# An antibody Fv against a Streptomyces proline hydroxylase

The target, proline hydroxylase: MPPPIVRFGPTLNDYRGPGGRLQAARYWRDAEAARAAWQRAGMRPDPIAVSLARLGCAWGTAVAAATIAGRPVFGGTLREIDAGALVHYDDINREFPAGLFDQEVLAQLAFNVWVSVPKPGGASTVWRHRWEPADEQHRQAYGYRRQAVEHCQRVDLTPQLGDALLFNPANFHAAEPNTGRRIAFAFFLGLTTTGQLIAWS

The starting Fv: VH: EVQLQQPGPVLVKPGPSVKISCKASGFTFTDYDIHWVKQSHGKSLEWIGLVDPYDGETYYNQQFKGKATLTVDTSSSTAYMDLNSLTSEDSAVYYCTRTDEKTGTFDVWGTGTTVTVSS VL: QIVLTQSPALMAASPGEKVTITCSVSSSVYSFDFHWYQQKSETSPKPWIYGASNLASGVPVRFSGSGSGTSYSLTISSMEAEDAATYYCQQSYSLPLTFGGGTKLEIK

Predicted structure:
């Protein structure tokens, strides 16, 4: 039975079309639907808003939304990852090489907070390895087989309820499968050329 | 079932224009760009351009600017390609197509419309 | 625009032979935006290998793809009669989208 609140909030990568073109009609429709559903859920406090406020406080200025032609993107998605995630990396400039946001992103971080944790399983792993051309021999769908990282230093992080993880997504990373429910809300942060942090998901 | 339906073969004289339809069914028409591809006999596939059915915005291969005009009618879930100033070089099979969202490949192709421009 | 150059344009192989088709790309592309299509006579092209190395649904495991940046290949480990077709490479990294010139593969 799919829980209706657990899987909402679009991620821009899921709407990437040929030529690095955002499939905007689908994206904005789904973003508006997700925002409406979030409002109907009535969460108090809003965990995305709390996280952004805390990050802005730590940074020294508020975290802004990434914008496309002045329109703020959806910032923060709930994802249930029970079957795990392949070894992969994230890079908004790789995904959209002609540019996407009104802001220019110099550096990217991934932010996750666990809101449901499995018992056992569901660890997050970050490897000390960044993509290089030789890794393509290990390509598997959107990601890579474990051979790409099998001899690399790694950190394994067991999910704990309410814990946050902040890491560089250019490092290869993965999520372990589990038999329970592994739910996190997640978004990316970008350091812009003006020194402001922006968020997107 | 996801489908793109095109008309059958068209025989035309040099000079006028032809309008080729591409009727979509089985998916939300406004969610996906519709692409057009030309295949001349004995030649490779050439990407003509795309139209976004949501707002009608178009992007053309420079080689086809002025030759092809891409439009949509969202009320009938139909994309159109208008080829003008026909010459024998326009004789080809023309496909409309849509990408698979997971793979990024053209996995749904129209039935193809053979245009023959007679001498 | 990004130009894809396939080699060879035409080849024939006997059953059981290993076949390799190459595609050179004029500027580097992300490998997940590089694809191969198979086309048999009087049909539309079909996705065959996506993201450089992933087999499309229903594609026999004797097919494989590899490459990154500017150099990609499609390999058939052991040629079968049904593999006779034209194969096209294609990039979806930037507009305009472009295809290779095709490699017509015939059975001897």
């Amino acid at each position: 039975m799919p829980p209706p609140i657990v899987r909402f909030g679009p991620t821009l990568n899921d709407y990437r079309g040929p030529g690095g073109r955002l499939q905007a009609a689908r994206y904005w429709r789904d973003a508006e639907a997700a925002r409406a559903a979030w409002q109907r859920a009535g969460m108090r406090p809003d965990p995305i808003a709390v996280s952004l406020a805390r990050l802005g406080c730590a940074w020294g200025t508020a975290v802004a939304a990434a914008t496309i032609a002045g329109r703020p993107v959806f910032g923060g998605t709930l994802r249930e990852i029970d079957a795990g995630a392949l070894v992969h990396y994230d890079d908004i400039n790789r995904e959209f090489p002609a540019g996407l946001f009104d802001q220019e992103v110099l550096a990217q971080l991934a932010f996750n907070v666990w809101v449901s944790v499995p018992k056992p399983g569901g660890a997050s792993t970050v490897w000390r390895h960044r993509w290089e051309p030789a890794d393509e021999q290990h390509r598997q769908a959107y990601g890579y087989r474990r051979q790409a990282v099998e001899h690399c230093q790694r950190v394994d992080l067991t999910p704990q309820l309410g814990d946050a993880l902040l890491f560089n997504p250019a490092n290869f990373h993965a999520a372990e499968p589990n038999t329970g429910r592994r739910i996190a809300f997640a978004f990316f942060l970008g350091l812009t050329t003006t020194g402001q942090l922006i968020a997107w998901s | 079932e996801v489908q793109l339906q095109q008309p059958g073969p068209v025989l035309v004289k040099p000079g006028p224009s032809v309008k080729i339809s591409c009727k979509a069914s089985g998916f939300t028409f406004t969610d996906y760009d519709i692409h057009w591809v030309k295949q001349s006999h004995g030649k490779s596939l050439e990407w003509i351009g795309l139209v976004d059915p949501y707002d009608g915005e178009t992007y053309y291969n420079q080689q086809f600017k002025g030759k092809a005009t891409l439009t949509v009618d969202t009320s009938s879930s139909t994309a159109y390609m208008d080829l003008n100033s026909l010459t024998s070089e326009d004789s080809a099979v023309y496909y409309c197509t849509r990408t698979d969202e997971k793979t990024g490949t053209f996995d749904v192709w129209g039935t193809g419309t053979t245009v023959t421009v007679s001498s | 625009q990004i130009v894809l150059t396939q080699s060879p344009a035409l080849m024939a192989a006997s059953p059981g032979e290993k076949v390799t088709i190459t595609c050179s790309v004029s500027s580097s592309v992300y490998s997940f935006d590089f694809h191969w299509y198979q086309q048999k006579s009087e049909t539309s092209p079909k996705p065959w290998i996506y993201g450089a190395s992933n087999l499309a649904s229903g594609v026999p495991v004797r097919f494989s793809g590899s490459g990154s940046g500017t150099s990609y290949s499609l390999t058939i480990s052991s040629m079968e009669a049904e593999d006779a077709a034209t194969y096209y490479c294609q990039q979806s990294y930037s507009l305009p989208l472009t295809f290779g010139g095709g490699t017509k593969l015939e059975i001897k």

The site included a target loop from Arg16 to Arg21, a helix bearing Ala25, Arg26 and Arg29, and patches around Arg94 and Arg139. Antibody residues, numbered sequentially along each chain, are marked heavy or light; all others are the target's. Every structure and binding effect described here was computed, not measured.

## CDR-H3 and CDR-H1

Step 1 changed heavy glycine 104 to histidine, and interaction with the target was predicted to be favoured. Glycine had only grazed Pro18. Histidine lay against Gly17 and Pro18 and hydrogen-bonded to the Arg16 backbone, probably filling unused space, while heavy Asp52 gained a salt bridge to Arg26. This became the best design so far.

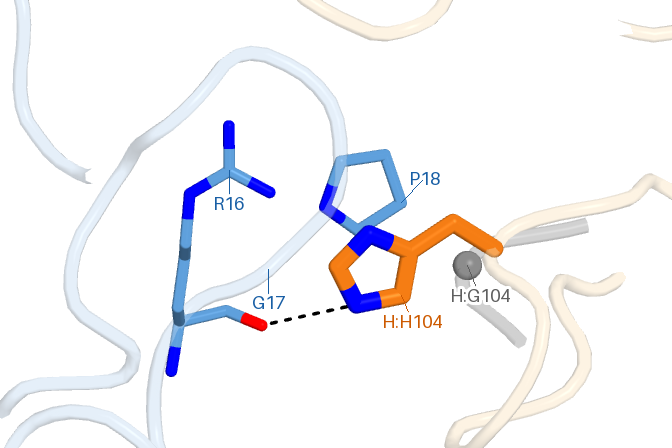
Heavy glycine 104 to histidine beside Arg16, Gly17 and Pro18, with the old side chain gray, the new orange and target residues blue. Dashes in these pictures mark polar contacts in a single prediction; the discussion ignores those that don't recur across predictions.

The computed effect of heavy aspartate 31 to alanine with heavy tyrosine 32 to phenylalanine was that binding got neither stronger nor weaker. Both original residues only brushed Arg26, so little was at stake. Alanine added a backbone hydrogen bond to it, but the pair was not kept.

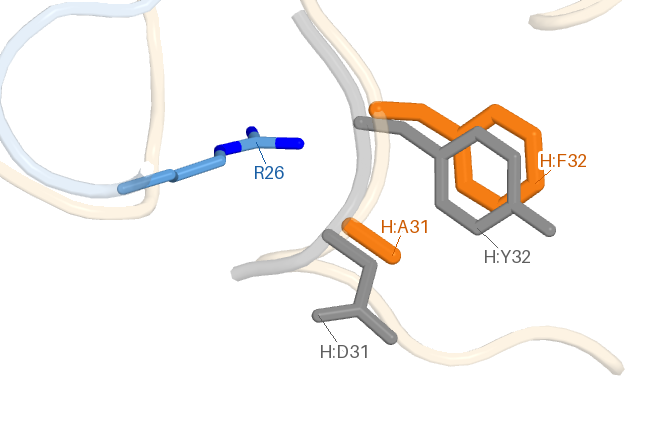
Heavy aspartate 31 to alanine and tyrosine 32 to phenylalanine, with Arg26.

## The light-chain loops

The next substitution was light leucine 97 to asparagine, and predicted binding declined steeply. Leucine had rested on Pro18; asparagine held no lasting contact, and the pose shifted. A polar amide was presumably a poor partner for proline's hydrocarbon ring.

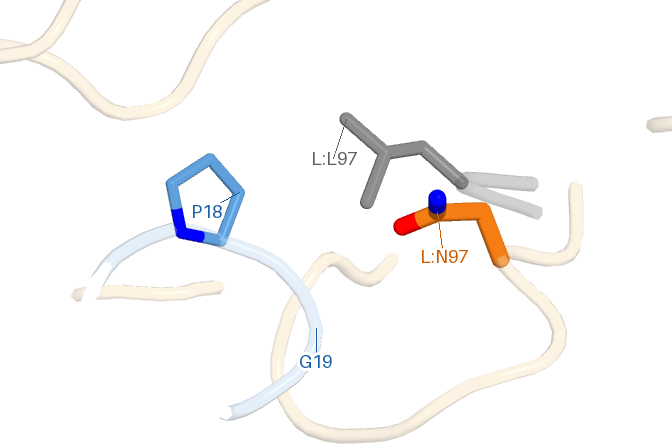
Light leucine 97 to asparagine, with Pro18 and Gly19.

For light tyrosine 30 to leucine with light serine 92 to threonine, modelled binding strength persisted. Leucine gave up the packing on Arg94 and Arg139, while threonine kept the backbone bond to Gly19 and added contact with Pro18. Loss and gain may have cancelled, and neither substitution was retained.

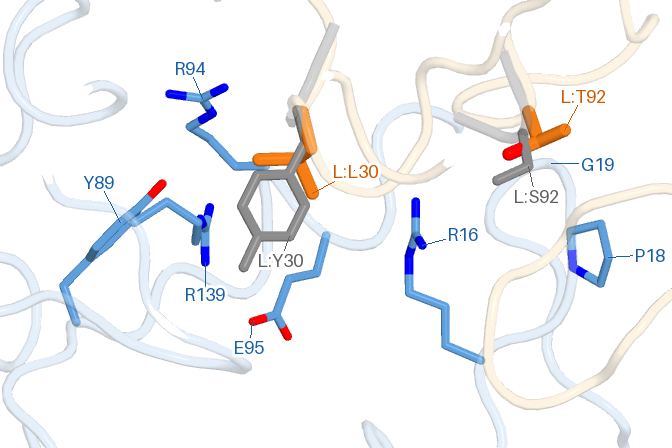
Light tyrosine 30 to leucine and serine 92 to threonine, with Pro18, Gly19, Arg94 and Arg139.

In the calculations, light serine 94 to aspartate appeared to compromise binding. Both residues merely skimmed Gly19, and the new carboxylate found no charged partner. Heavy His104 lost its packing on Gly17, but the contacts offered no clear explanation.

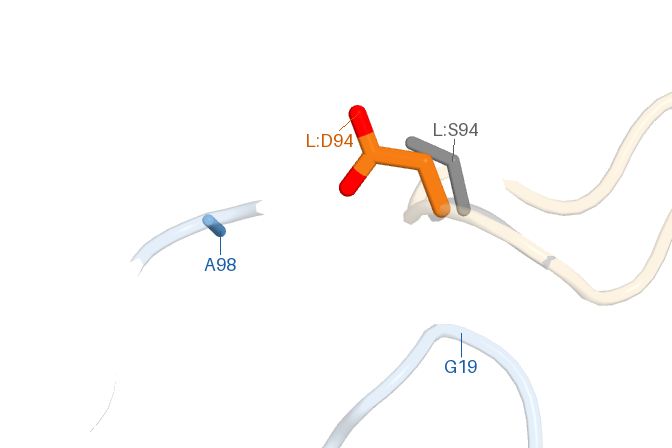
Light serine 94 to aspartate, with Gly19 and Ala98.

Compared with the best design so far, light glycine 51 to serine ranked about equally for predicted binding. Glycine had been at the fringe of Arg139, and serine made no stable contact. Glycine stayed.

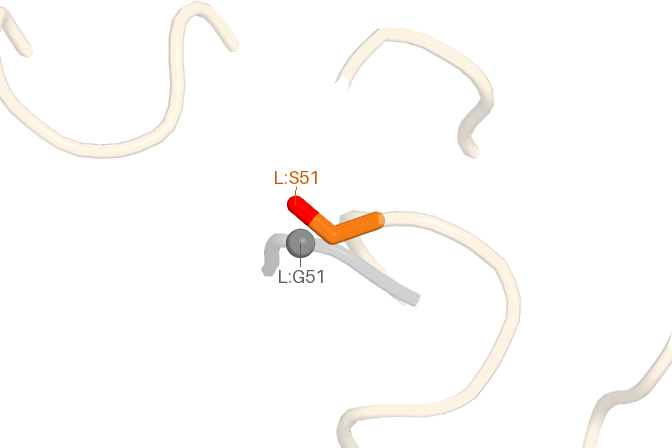
Light glycine 51 to serine, with no target residue close enough to draw.

Under light serine 53 to glutamate with light leucine 95 to glycine, the modelled interaction was disfavoured. Glutamate did not engage Arg139, which serine had grazed. Glycine replaced leucine's packing on Gly19 with a backbone hydrogen bond. The pose moved and heavy-chain contacts with Ala25 and Arg26 were lost, though neither substitution could be blamed alone.

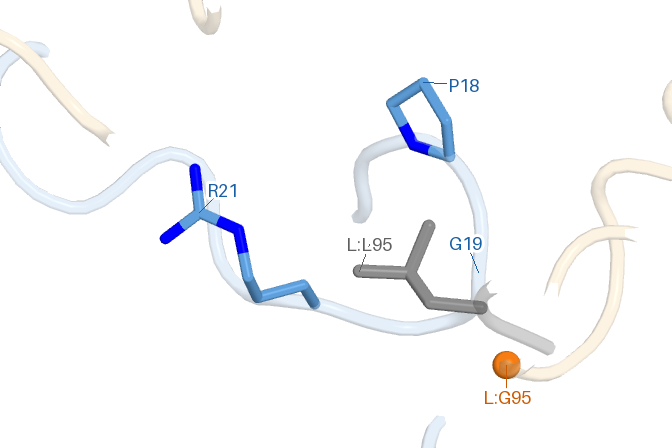
Light leucine 95 to glycine, with Pro18, Gly19 and Arg21.

Heavy aspartate 31 to serine with light tyrosine 93 to serine left expected binding about the same. Heavy Ser31 bonded to Arg26 through its backbone, as alanine had, while light Ser93 lost the ring's contact with Pro97. That contact seemed dispensable in this pairing, which was set aside.

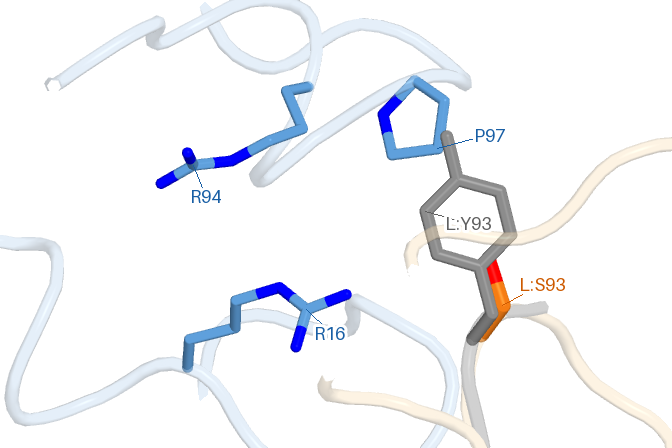
Light tyrosine 93 to serine, with Arg16, Arg94 and Pro97.

Step 9 combined light serine 31 to isoleucine with light leucine 95 to arginine, and the predicted outcome was a large decline. Isoleucine leaned on Arg139 but could not reproduce serine's hydrogen bonds to it and Glu136. Arginine bonded to the Gly19 backbone, yet brought positive charge to an arginine-rich loop. Either could have been costly.

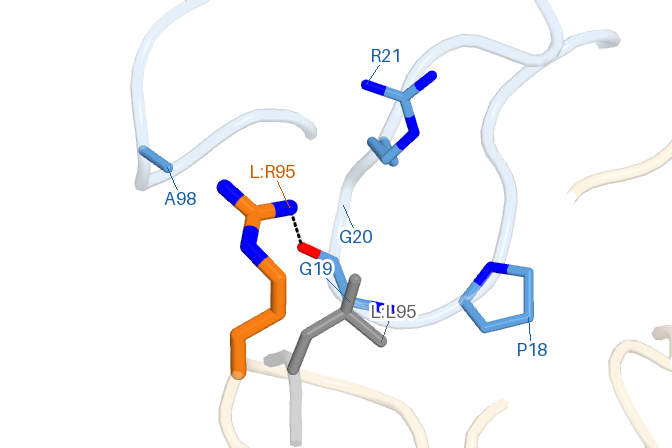
Light leucine 95 to arginine, with Pro18, Gly19, Gly20, Arg21 and Ala98.

## Around Arg21 and Arg16

For heavy tyrosine 59 to tryptophan with light tyrosine 93 to lysine, computed binding strength shrank drastically. The tyrosines had lain against Arg21 and Pro97, respectively. The variant could not be placed reliably, so excess bulk or added positive charge remained only possible causes.

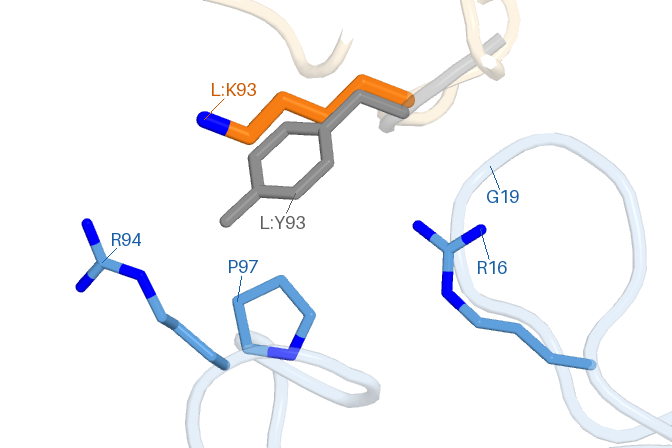
Light tyrosine 93 to lysine, with Arg16, Gly19, Arg94 and Pro97.

Heavy leucine 50 to isoleucine appeared to compromise predicted binding severely. Leucine had supported Arg21, and again no trustworthy complex emerged. Isoleucine is equally large but branches nearer the backbone, suggesting that shape mattered here.

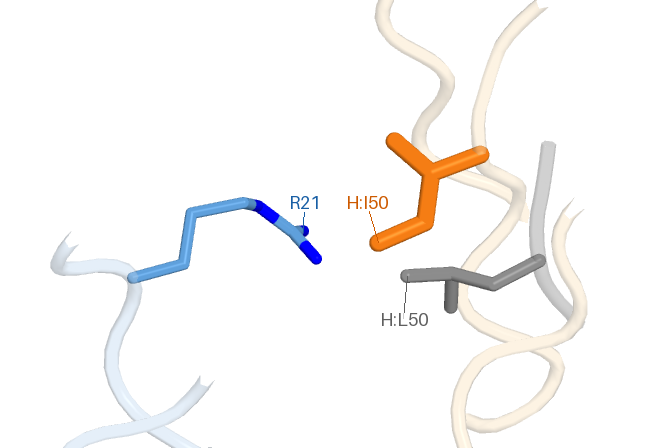
Heavy leucine 50 to isoleucine, with Arg21.

Set against the best design so far, light aspartate 33 to valine ranked far lower for predicted binding. The salt bridge to Arg16 became a glancing contact, and heavy His104 lost its hold on Arg16, Gly17 and Pro18. The charge pair had probably helped position the whole loop.

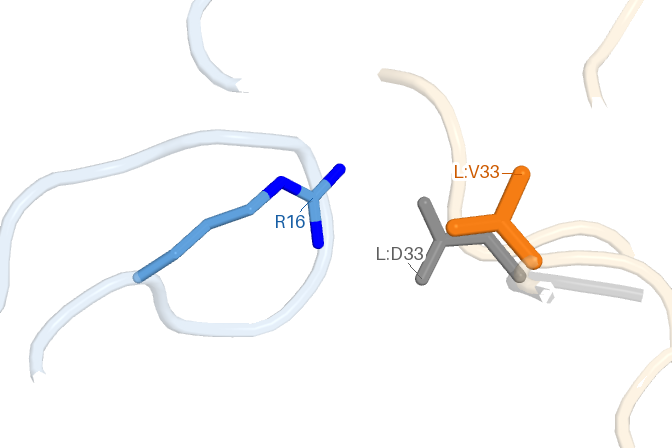
Light aspartate 33 to valine, with Arg16.

## The Arg26 helix and the Pro18 loop

Under heavy aspartate 33 to glutamate with heavy tyrosine 54 to phenylalanine, interaction was predicted to be favoured. Aspartate had bridged Arg21 and Arg26; the longer glutamate kept Arg21 and hydrogen-bonded to Gln23. Phenylalanine covered Ala25, Arg26 and Arg29, as tyrosine had. Their separate contributions were unresolved, and both were carried forward.

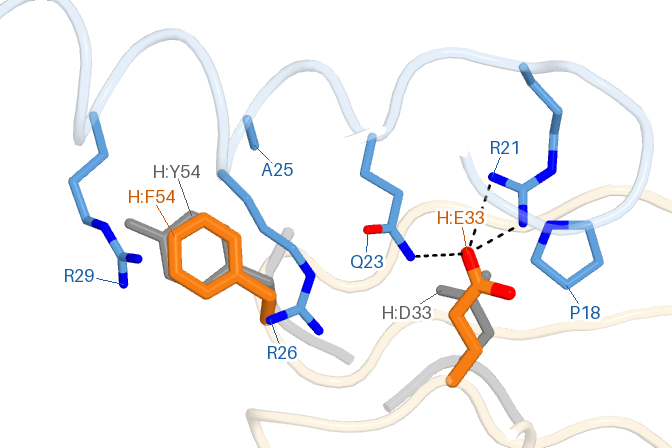
Heavy aspartate 33 to glutamate and tyrosine 54 to phenylalanine, with Arg21, Gln23, Ala25, Arg26 and Arg29.

The computed effect of heavy phenylalanine 54 to tyrosine with light tyrosine 30 to phenylalanine was weaker binding. Heavy Tyr54 added a hydrogen bond to Arg29, and light Phe30 touched Arg139 as well as Arg94, while heavy His35 lost Pro18. These mostly added contacts did not explain the decline.

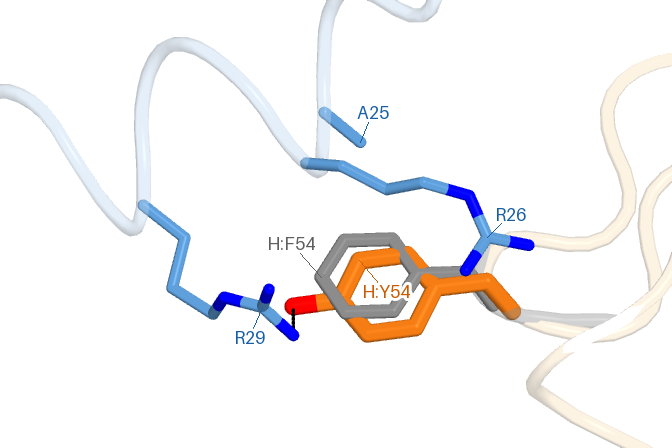
Heavy phenylalanine 54 to tyrosine, with Ala25, Arg26 and Arg29.

Step 15 paired heavy histidine 104 to leucine with light serine 92 to valine, and predicted binding improved. Leucine kept Pro18 but gave up Arg16 and Gly17. Valine preserved serine's contact with Pro18 and its backbone bond to Gly19. Together they plausibly gave the proline a more hydrophobic surround, and this became the best design so far.

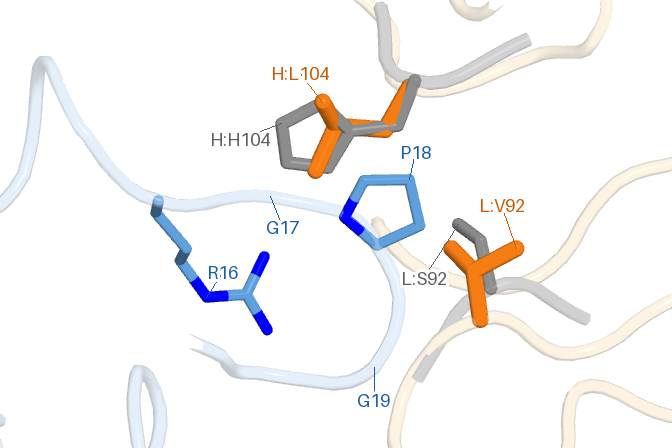
Heavy histidine 104 to leucine and light serine 92 to valine, with Arg16, Gly17, Pro18 and Gly19.

For heavy phenylalanine 54 to tyrosine, now made alone, modelled binding strength shrank sharply. The ring left Arg26 and Arg29 for Trp28, keeping Ala25 and hydrogen-bonding to Arg71. Heavy Glu33 lost Gln23, and heavy Asp52 lost Arg26. In this background, the hydroxyl apparently encouraged a less favourable arrangement.

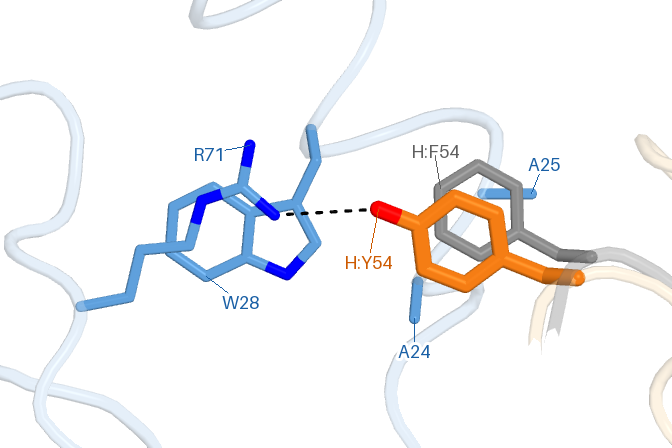
Heavy phenylalanine 54 to tyrosine, with the old binder overlaid on the new pose beside Ala24, Ala25, Trp28 and Arg71.

In the calculations, heavy leucine 104 to isoleucine with light serine 53 to tyrosine appeared to compromise binding. Isoleucine only grazed Pro18, where leucine had packed. Tyrosine reached beyond serine onto Glu136 and Arg139, but light Asn54 lost its bond to the Ala141 backbone. Either disturbance could have accounted for the decline.

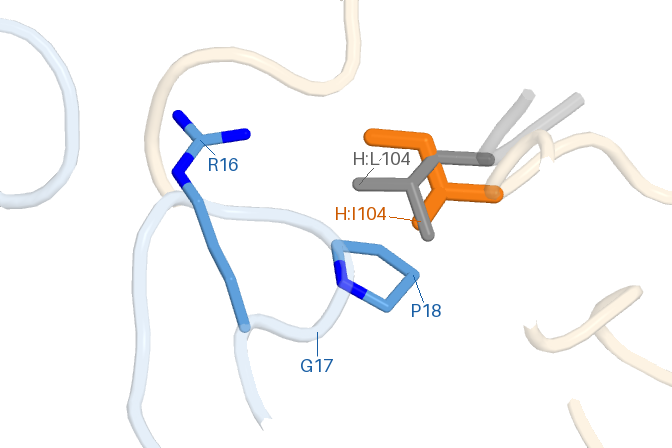
Heavy leucine 104 to isoleucine, with Arg16, Gly17 and Pro18.

## The assembled interface

The best design overall came from step 15 and carried heavy Glu33, Phe54 and Leu104 with light Val92. Its predicted binding was far better than the starting design's, and its interface was modelled with confidence.

Its sequence: VH: EVQLQQPGPVLVKPGPSVKISCKASGFTFTDYEIHWVKQSHGKSLEWIGLVDPFDGETYYNQQFKGKATLTVDTSSSTAYMDLNSLTSEDSAVYYCTRTDEKTLTFDVWGTGTTVTVSS VL: QIVLTQSPALMAASPGEKVTITCSVSSSVYSFDFHWYQQKSETSPKPWIYGASNLASGVPVRFSGSGSGTSYSLTISSMEAEDAATYYCQQVYSLPLTFGGGTKLEIK

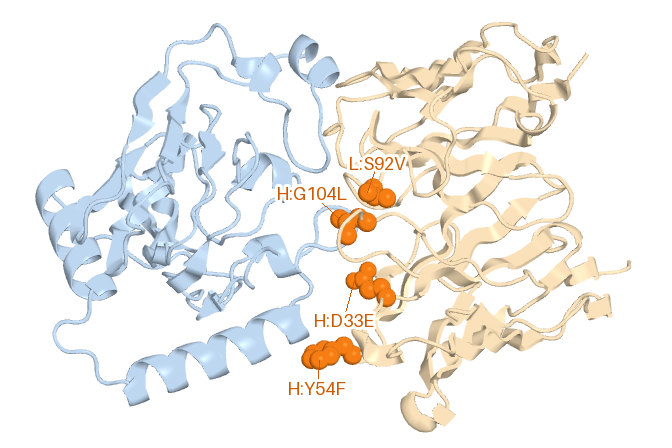
The final complex, with the target pale blue, the binder pale orange and side chains that differ from the start as orange spheres.

The predictions favoured a largely nonpolar cradle for Pro18, formed by light Leu97 and Val92 with heavy Leu104, His35 and Thr99, beside light Leu95 on Gly19. They favoured carboxylates facing the arginines: light Asp33 at Arg16, heavy Glu33 at Arg21 and heavy Asp52 at Arg26. Heavy Leu50 and Tyr59 supported Arg21, heavy Phe54 covered the helix, and small, polar light Ser31 bonded to Glu136 and Arg139. Heavy positions 31 and 32 and light position 51 tolerated the changes tried.

The predictions argued against asparagine at light 97, valine at light 33, aspartate at light 94, isoleucine at heavy 50 and, in the final background, tyrosine at heavy 54. Replacing light Leu95 also looked risky, though it was tested only in pairs.